User: What is the target?

Model: It is a BrnT family toxin from Hyphomicrobiales, possibly one domain of the protein.

User: Here are the sequences. Where does the binder sit?

Target: MSFEAEQVFLNEPLLVAGDERHSGSERRFHALGHAGNGRRLHITFTLRYDARLIRVISARDMSRKERAVYDQQD

Starting 93-residue minibinder: MSALDALREIRDSFARSDAPSDEAFGREAARLVSEAAEELGSPALKRLAEQLRRSRSRGGRREDYMVFVQLFILRAEASRGRPPKVELDAAAQ

Model: It covers a sheet and a neighboring helix of the target. All structures and binding effects here are computed estimates, untested by experiment.

User: How does the binder's Ala44Arg mutant compare with the parent sequence?

Model: Its predicted affinity is about the same. This helix 3 position still touches target Glu12 and adds a hydrogen bond to Leu10's backbone, but binder Gln51 and Phe68 lose contacts, perhaps offsetting that. The parent stays.

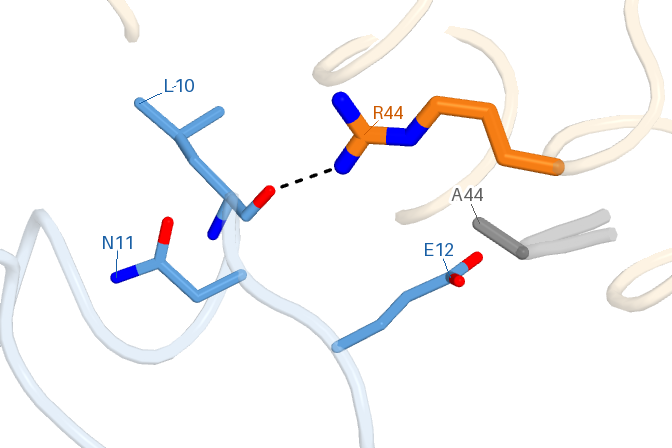
Ala44Arg is shown near target Leu10, Asn11 and Glu12, with the old side chain gray, the new orange and target residues blue. The close-ups each come from a single predicted structure, whose polar contacts are dashed; a bond that most other predictions lack is treated as absent in the text.

User: Would Leu71Glu with Val86Lys bind more strongly or more weakly?

Model: Far more weakly, the prediction suggests, with no reliable pose. Leu71, in helix 4, lies against target Phe9, Val16 and Phe45, while Val86, in the binder's strand, meets target Glu6 and Ile54. Burying charge against nonpolar groups is probably costly, though either substitution could be responsible.

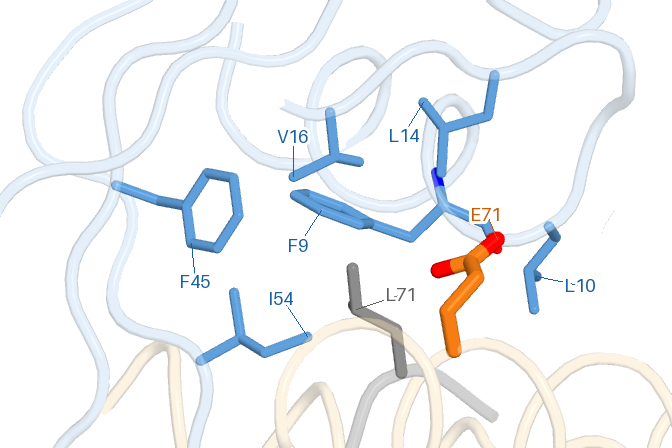
Leu71Glu is shown with target Phe9, Val16 and Phe45.

User: Is Arg75Glu with Ala92Lys harmful or helpful?

Model: Harmful, as modeled. In helix 4, Arg75 hydrogen-bonds to the target backbone at Phe9, Leu10 and Asn11 and forms a salt bridge with Glu12. Glutamate can do neither and only touches Leu10. In the tail, Lys92 loses alanine's contact with target Ser58, so the blame may be shared.

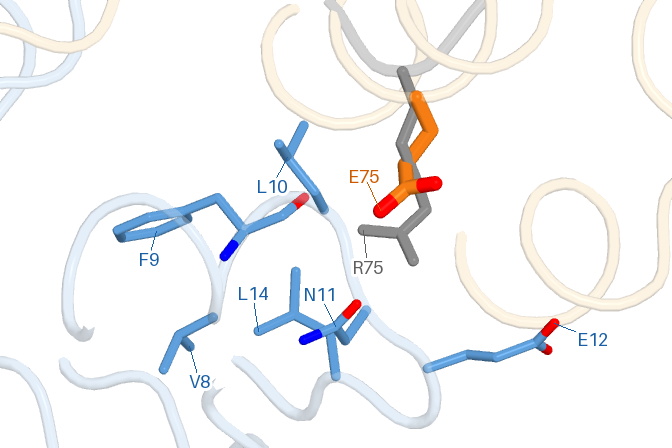
Arg75Glu is shown with target Phe9, Leu10, Asn11 and Glu12.

User: Can Leu88Phe out-bind the parent?

Model: Yes, it is predicted to. This strand residue keeps its contacts with target Ser2 and Val56 and now reaches Ala5, so the ring probably fills the space between helix and sheet better. Binder Val67 and Pro83 also gain backbone hydrogen bonds to target Tyr49 and Arg52, respectively. This mutant becomes the parent sequence.

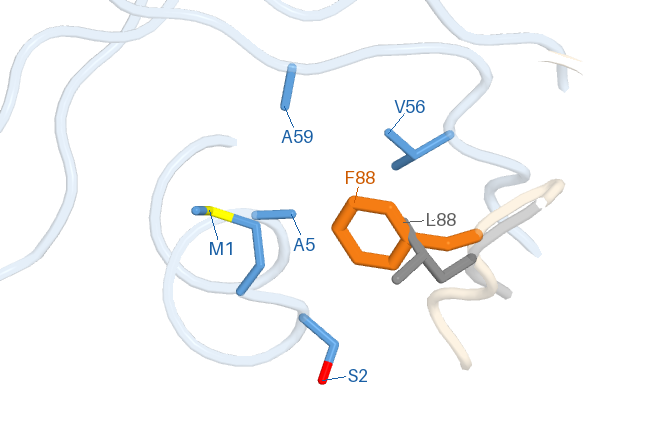
Leu88Phe is shown with target Ser2, Ala5 and Val56.

User: Identify the impact of Ala90Ile.

Model: Predicted binding strength drops sharply. Neither side chain at this tail position makes lasting contact with the target. Helix 4 loses contacts with target Tyr49, but nothing local explains why.

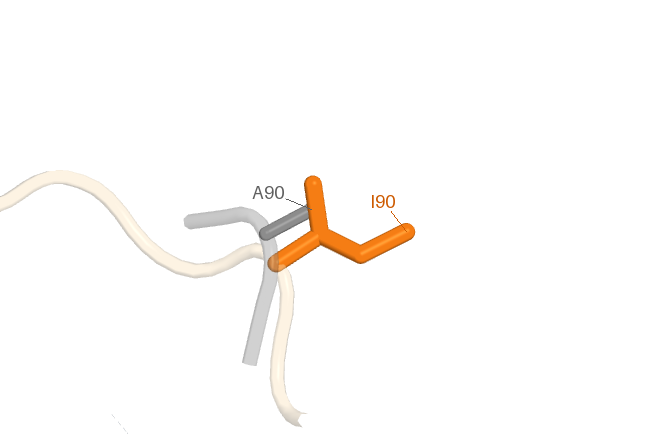
Ala90Ile is shown with no target residue near enough to draw.

User: How does Leu71Val with Glu77Arg compare?

Model: It falls far short in the model. The shorter Val71 touches target Leu14 in place of Val16, Phe45 and Leu47. Further along helix 4, Arg77 loses glutamate's salt bridge to target Arg52 and may repel it. Either change could matter.

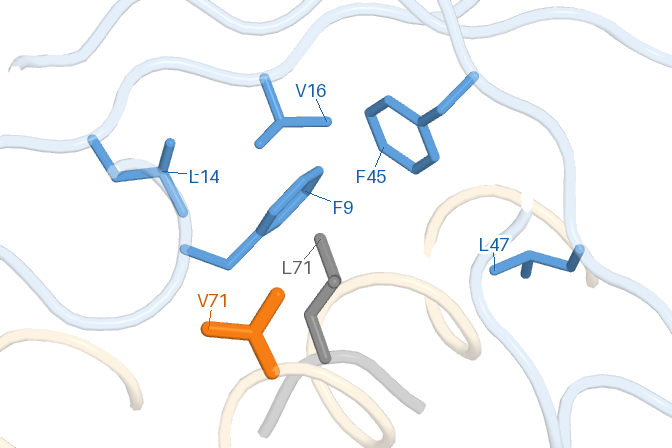
Leu71Val is shown with target Leu14, Val16, Phe45 and Leu47.

User: Would Arg11Ile with Leu74Trp be stronger or weaker?

Model: Much weaker, by prediction. Position 11, in helix 1, only grazes target Tyr49 either way. In helix 4, Trp74 keeps leucine's contacts with target Arg52 and Ile54 and adds Leu47 and Leu53, yet binder Val67 and Gln70 lose hydrogen bonds. The ring may crowd its neighbors, though its effect isn't isolated.

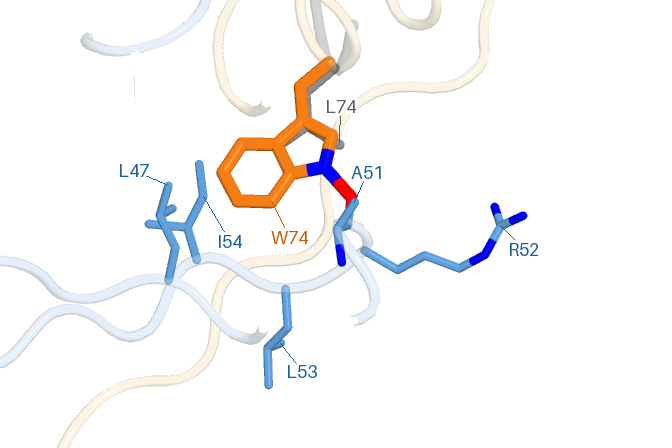
Leu74Trp is shown with target Leu47, Arg52, Leu53 and Ile54.

User: Does Leu74Tyr with Lys85Asn harm or help the complex?

Model: It is expected to harm it. Tyr74 keeps target Ile54 but loses Arg52. In the strand, Asn85 still touches target Leu53 and pairs with Ile54's backbone, but no longer with Arg52's. Both may loosen the hold on that loop.

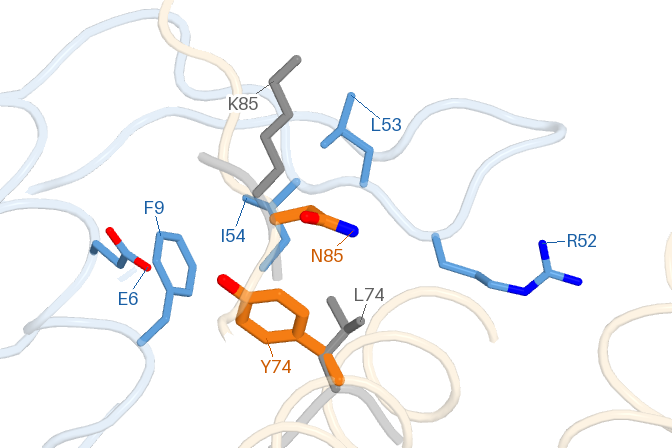
Leu74Tyr and Lys85Asn are shown with target Arg52, Leu53 and Ile54.

User: Can Asp64Gln with Gln70Ile beat the parent?

Model: No, its predicted binding is far weaker. Both positions lie in helix 4. Neutral Gln64 gives up the salt bridge to target Arg27. Ile70 gains nonpolar contacts but loses target Tyr49 and the hydrogen bond to Ala51's backbone. Either polar loss could contribute.

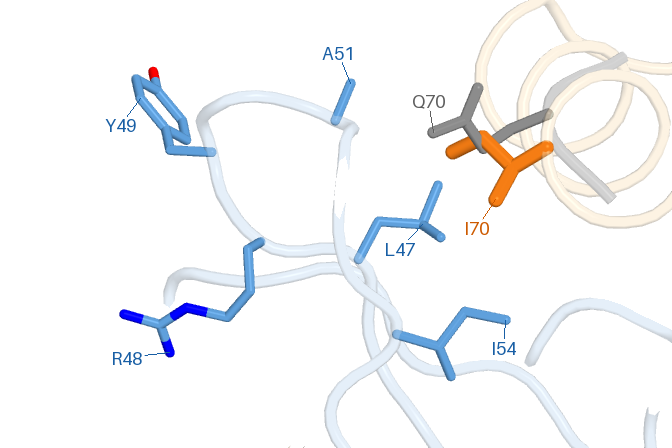
Gln70Ile is shown with target Leu47, Tyr49, Ala51 and Ile54.

User: What does Val86Pro do to binding strength?

Model: Computed strength falls steeply. The pose shifts, and the position loses target Glu6 and Ile54. Proline lacks an amide hydrogen and restricts the backbone, which probably distorts the binder's strand.

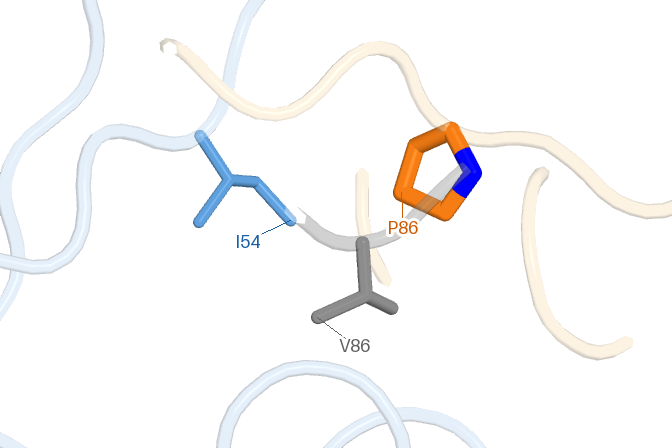
Val86Pro is shown near target Ile54, with the old binder laid onto the new pose.

User: How does Leu74Met with Gln93Asn measure up?

Model: It is predicted to trail the parent. Met74 keeps target Ile54 but loses Arg52, while terminal Asn93 merely brushes target Ile57 and Ser58, where glutamine had no stable contact. Leucine's compact, branched shape may suit position 74 best, although each replacement comes with another substitution.

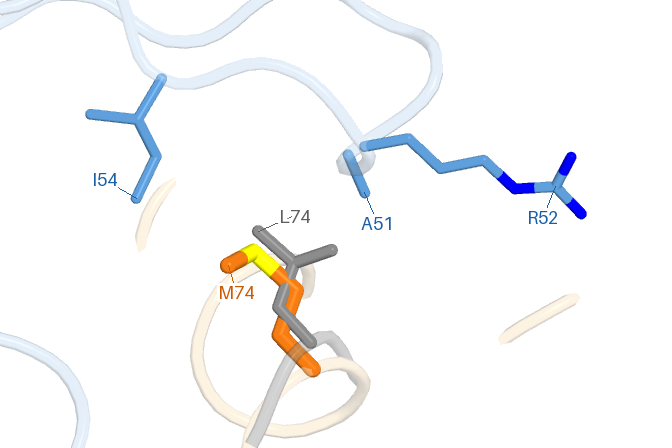
Leu74Met is shown with target Arg52 and Ile54.

User: Would Val86Thr be a stronger or weaker candidate?

Model: Weaker, according to the model. Threonine keeps target Ile54 but loses Glu6, and helix 4 loses contacts with target Tyr49. Since threonine is shaped much like valine, the position seems to prefer a fully nonpolar side chain.

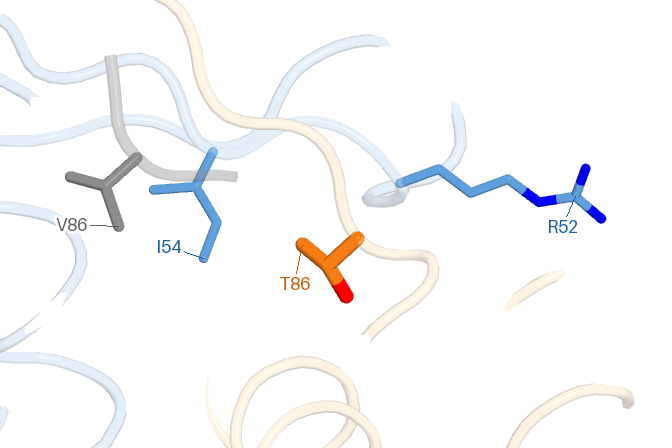
Val86Thr is shown near target Arg52 and Ile54, with the old binder laid onto the new pose.

User: Is Gln51Glu with Phe88Leu helpful or harmful?

Model: Very harmful, in the prediction. In helix 3, Gln51 hydrogen-bonds to the target backbone at Leu14 and Val16 and touches Leu15. Glutamate, lacking the amide donor, loses all of this. Returning to Leu88 also surrenders target Ala5, undoing the earlier gain.

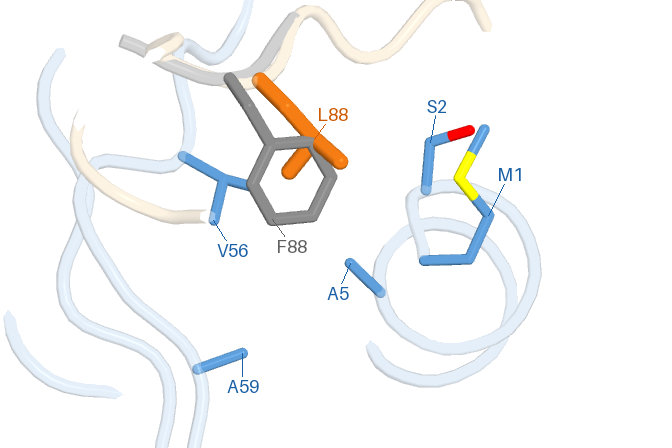
Phe88Leu is shown with target Ser2, Ala5 and Val56.

User: Can Glu87Asp outdo the parent?

Model: No, it is expected to fall short. Backbone pairing with target Ile54 and Val56 survives, though binder Glu77 loses its salt bridge to target Arg52. Local contacts don't explain the result; aspartate's lower preference for strands might.

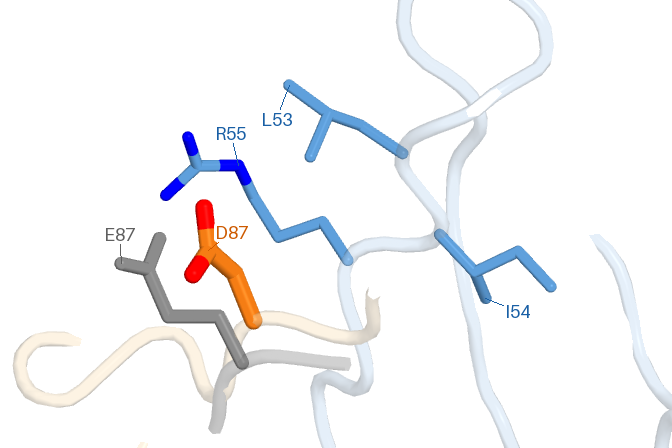
Glu87Asp is shown with target Leu53, Ile54 and Arg55.

User: Identify the effect of Leu48Phe.

Model: Predicted strength is essentially unchanged. From helix 3, the ring reaches target Leu14, whereas leucine had no lasting contact. Binder Arg47 loses its salt bridge to target Glu12, so gains and losses may cancel. The parent stays.

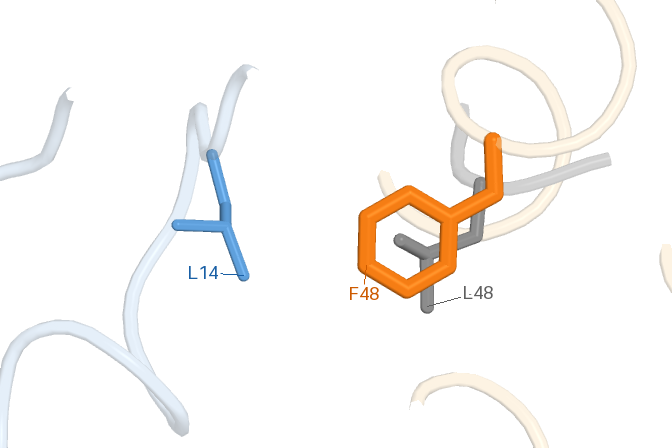
Leu48Phe is shown with target Leu14.

User: How does Pro83Ala compare with the parent?

Model: It underperforms in the model. The loop before the strand loses this position's backbone hydrogen bond to target Arg52. Proline's rigidity may hold the carbonyl in place.

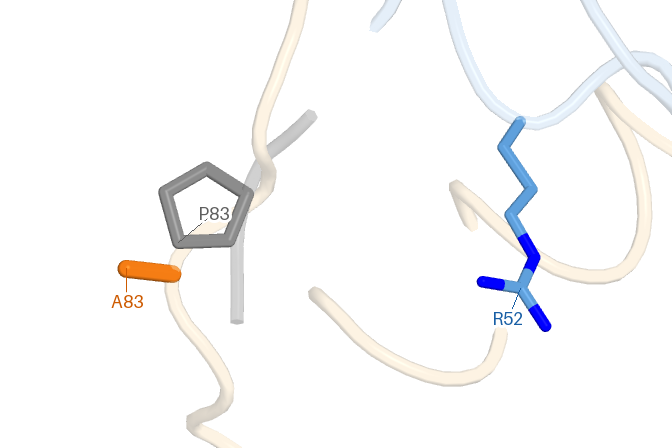
Pro83Ala is shown with target Arg52.

User: Would Val67Ala with Ala92Phe be stronger or weaker?

Model: Stronger, by prediction, so it becomes the parent. In helix 4, Ala67 keeps target Phe29 and the backbone bond to Tyr49 but gives up Val16, Phe45 and Leu47. Phe92 lies against target Met1, Val56, Ser58 and Ala59, where alanine only skimmed Ile57. Binder Gln70 also gains a hydrogen bond to target Arg48's backbone. The ring may anchor the tail, but neither substitution is assessed alone.

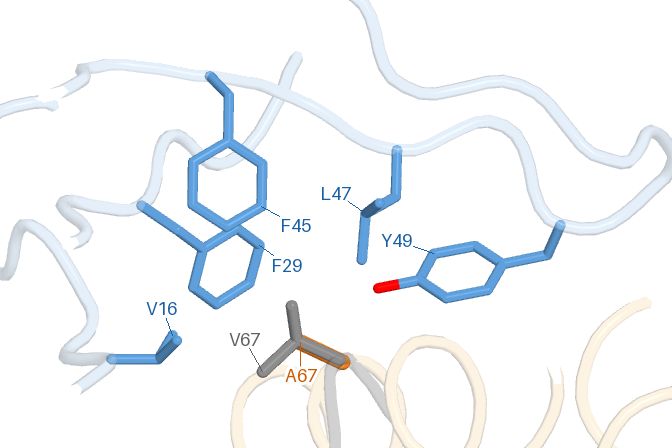
Val67Ala is shown with target Val16, Phe29, Phe45, Leu47 and Tyr49.

User: Which design is best overall?

Model: That one, carrying Val67Ala, Leu88Phe and Ala92Phe. It is predicted to bind far better than the starting design, with a confidently modeled interface.

Final sequence: MSALDALREIRDSFARSDAPSDEAFGREAARLVSEAAEELGSPALKRLAEQLRRSRSRGGRREDYMAFVQLFILRAEASRGRPPKVEFDAAFQ

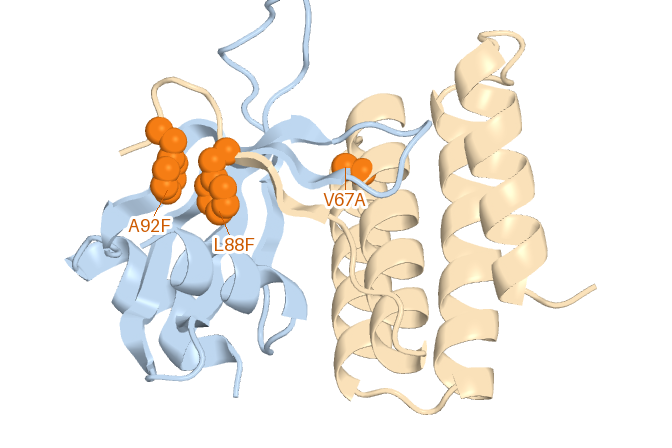
The final complex shows the target in pale blue, the binder in pale orange and the changed side chains as orange spheres.

User: What does this target want from a binder?

Model: The predictions favor a helix covering its nonpolar sheet and a strand pairing with its Arg52 to Val56 stretch. On the binder, that means leucines at 71 and 74, valine at 86, phenylalanine at 88, and phenylalanine at 92 together with alanine at 67. Pro83 appears to prepare the strand, and Glu87 is preferred to aspartate.

Around that core, the models favor hydrogen-bond donors to the target backbone at binder Gln51, Gln70 and Arg75, with acidic Asp64 and Glu77 facing target Arg27 and Arg52, though this evidence comes from paired substitutions. They disfavor charge in the nonpolar core, proline or threonine at 86, and isoleucine at 90. Extra contacts alone, as at binder positions 44, 48 and 74, do not guarantee a predicted gain.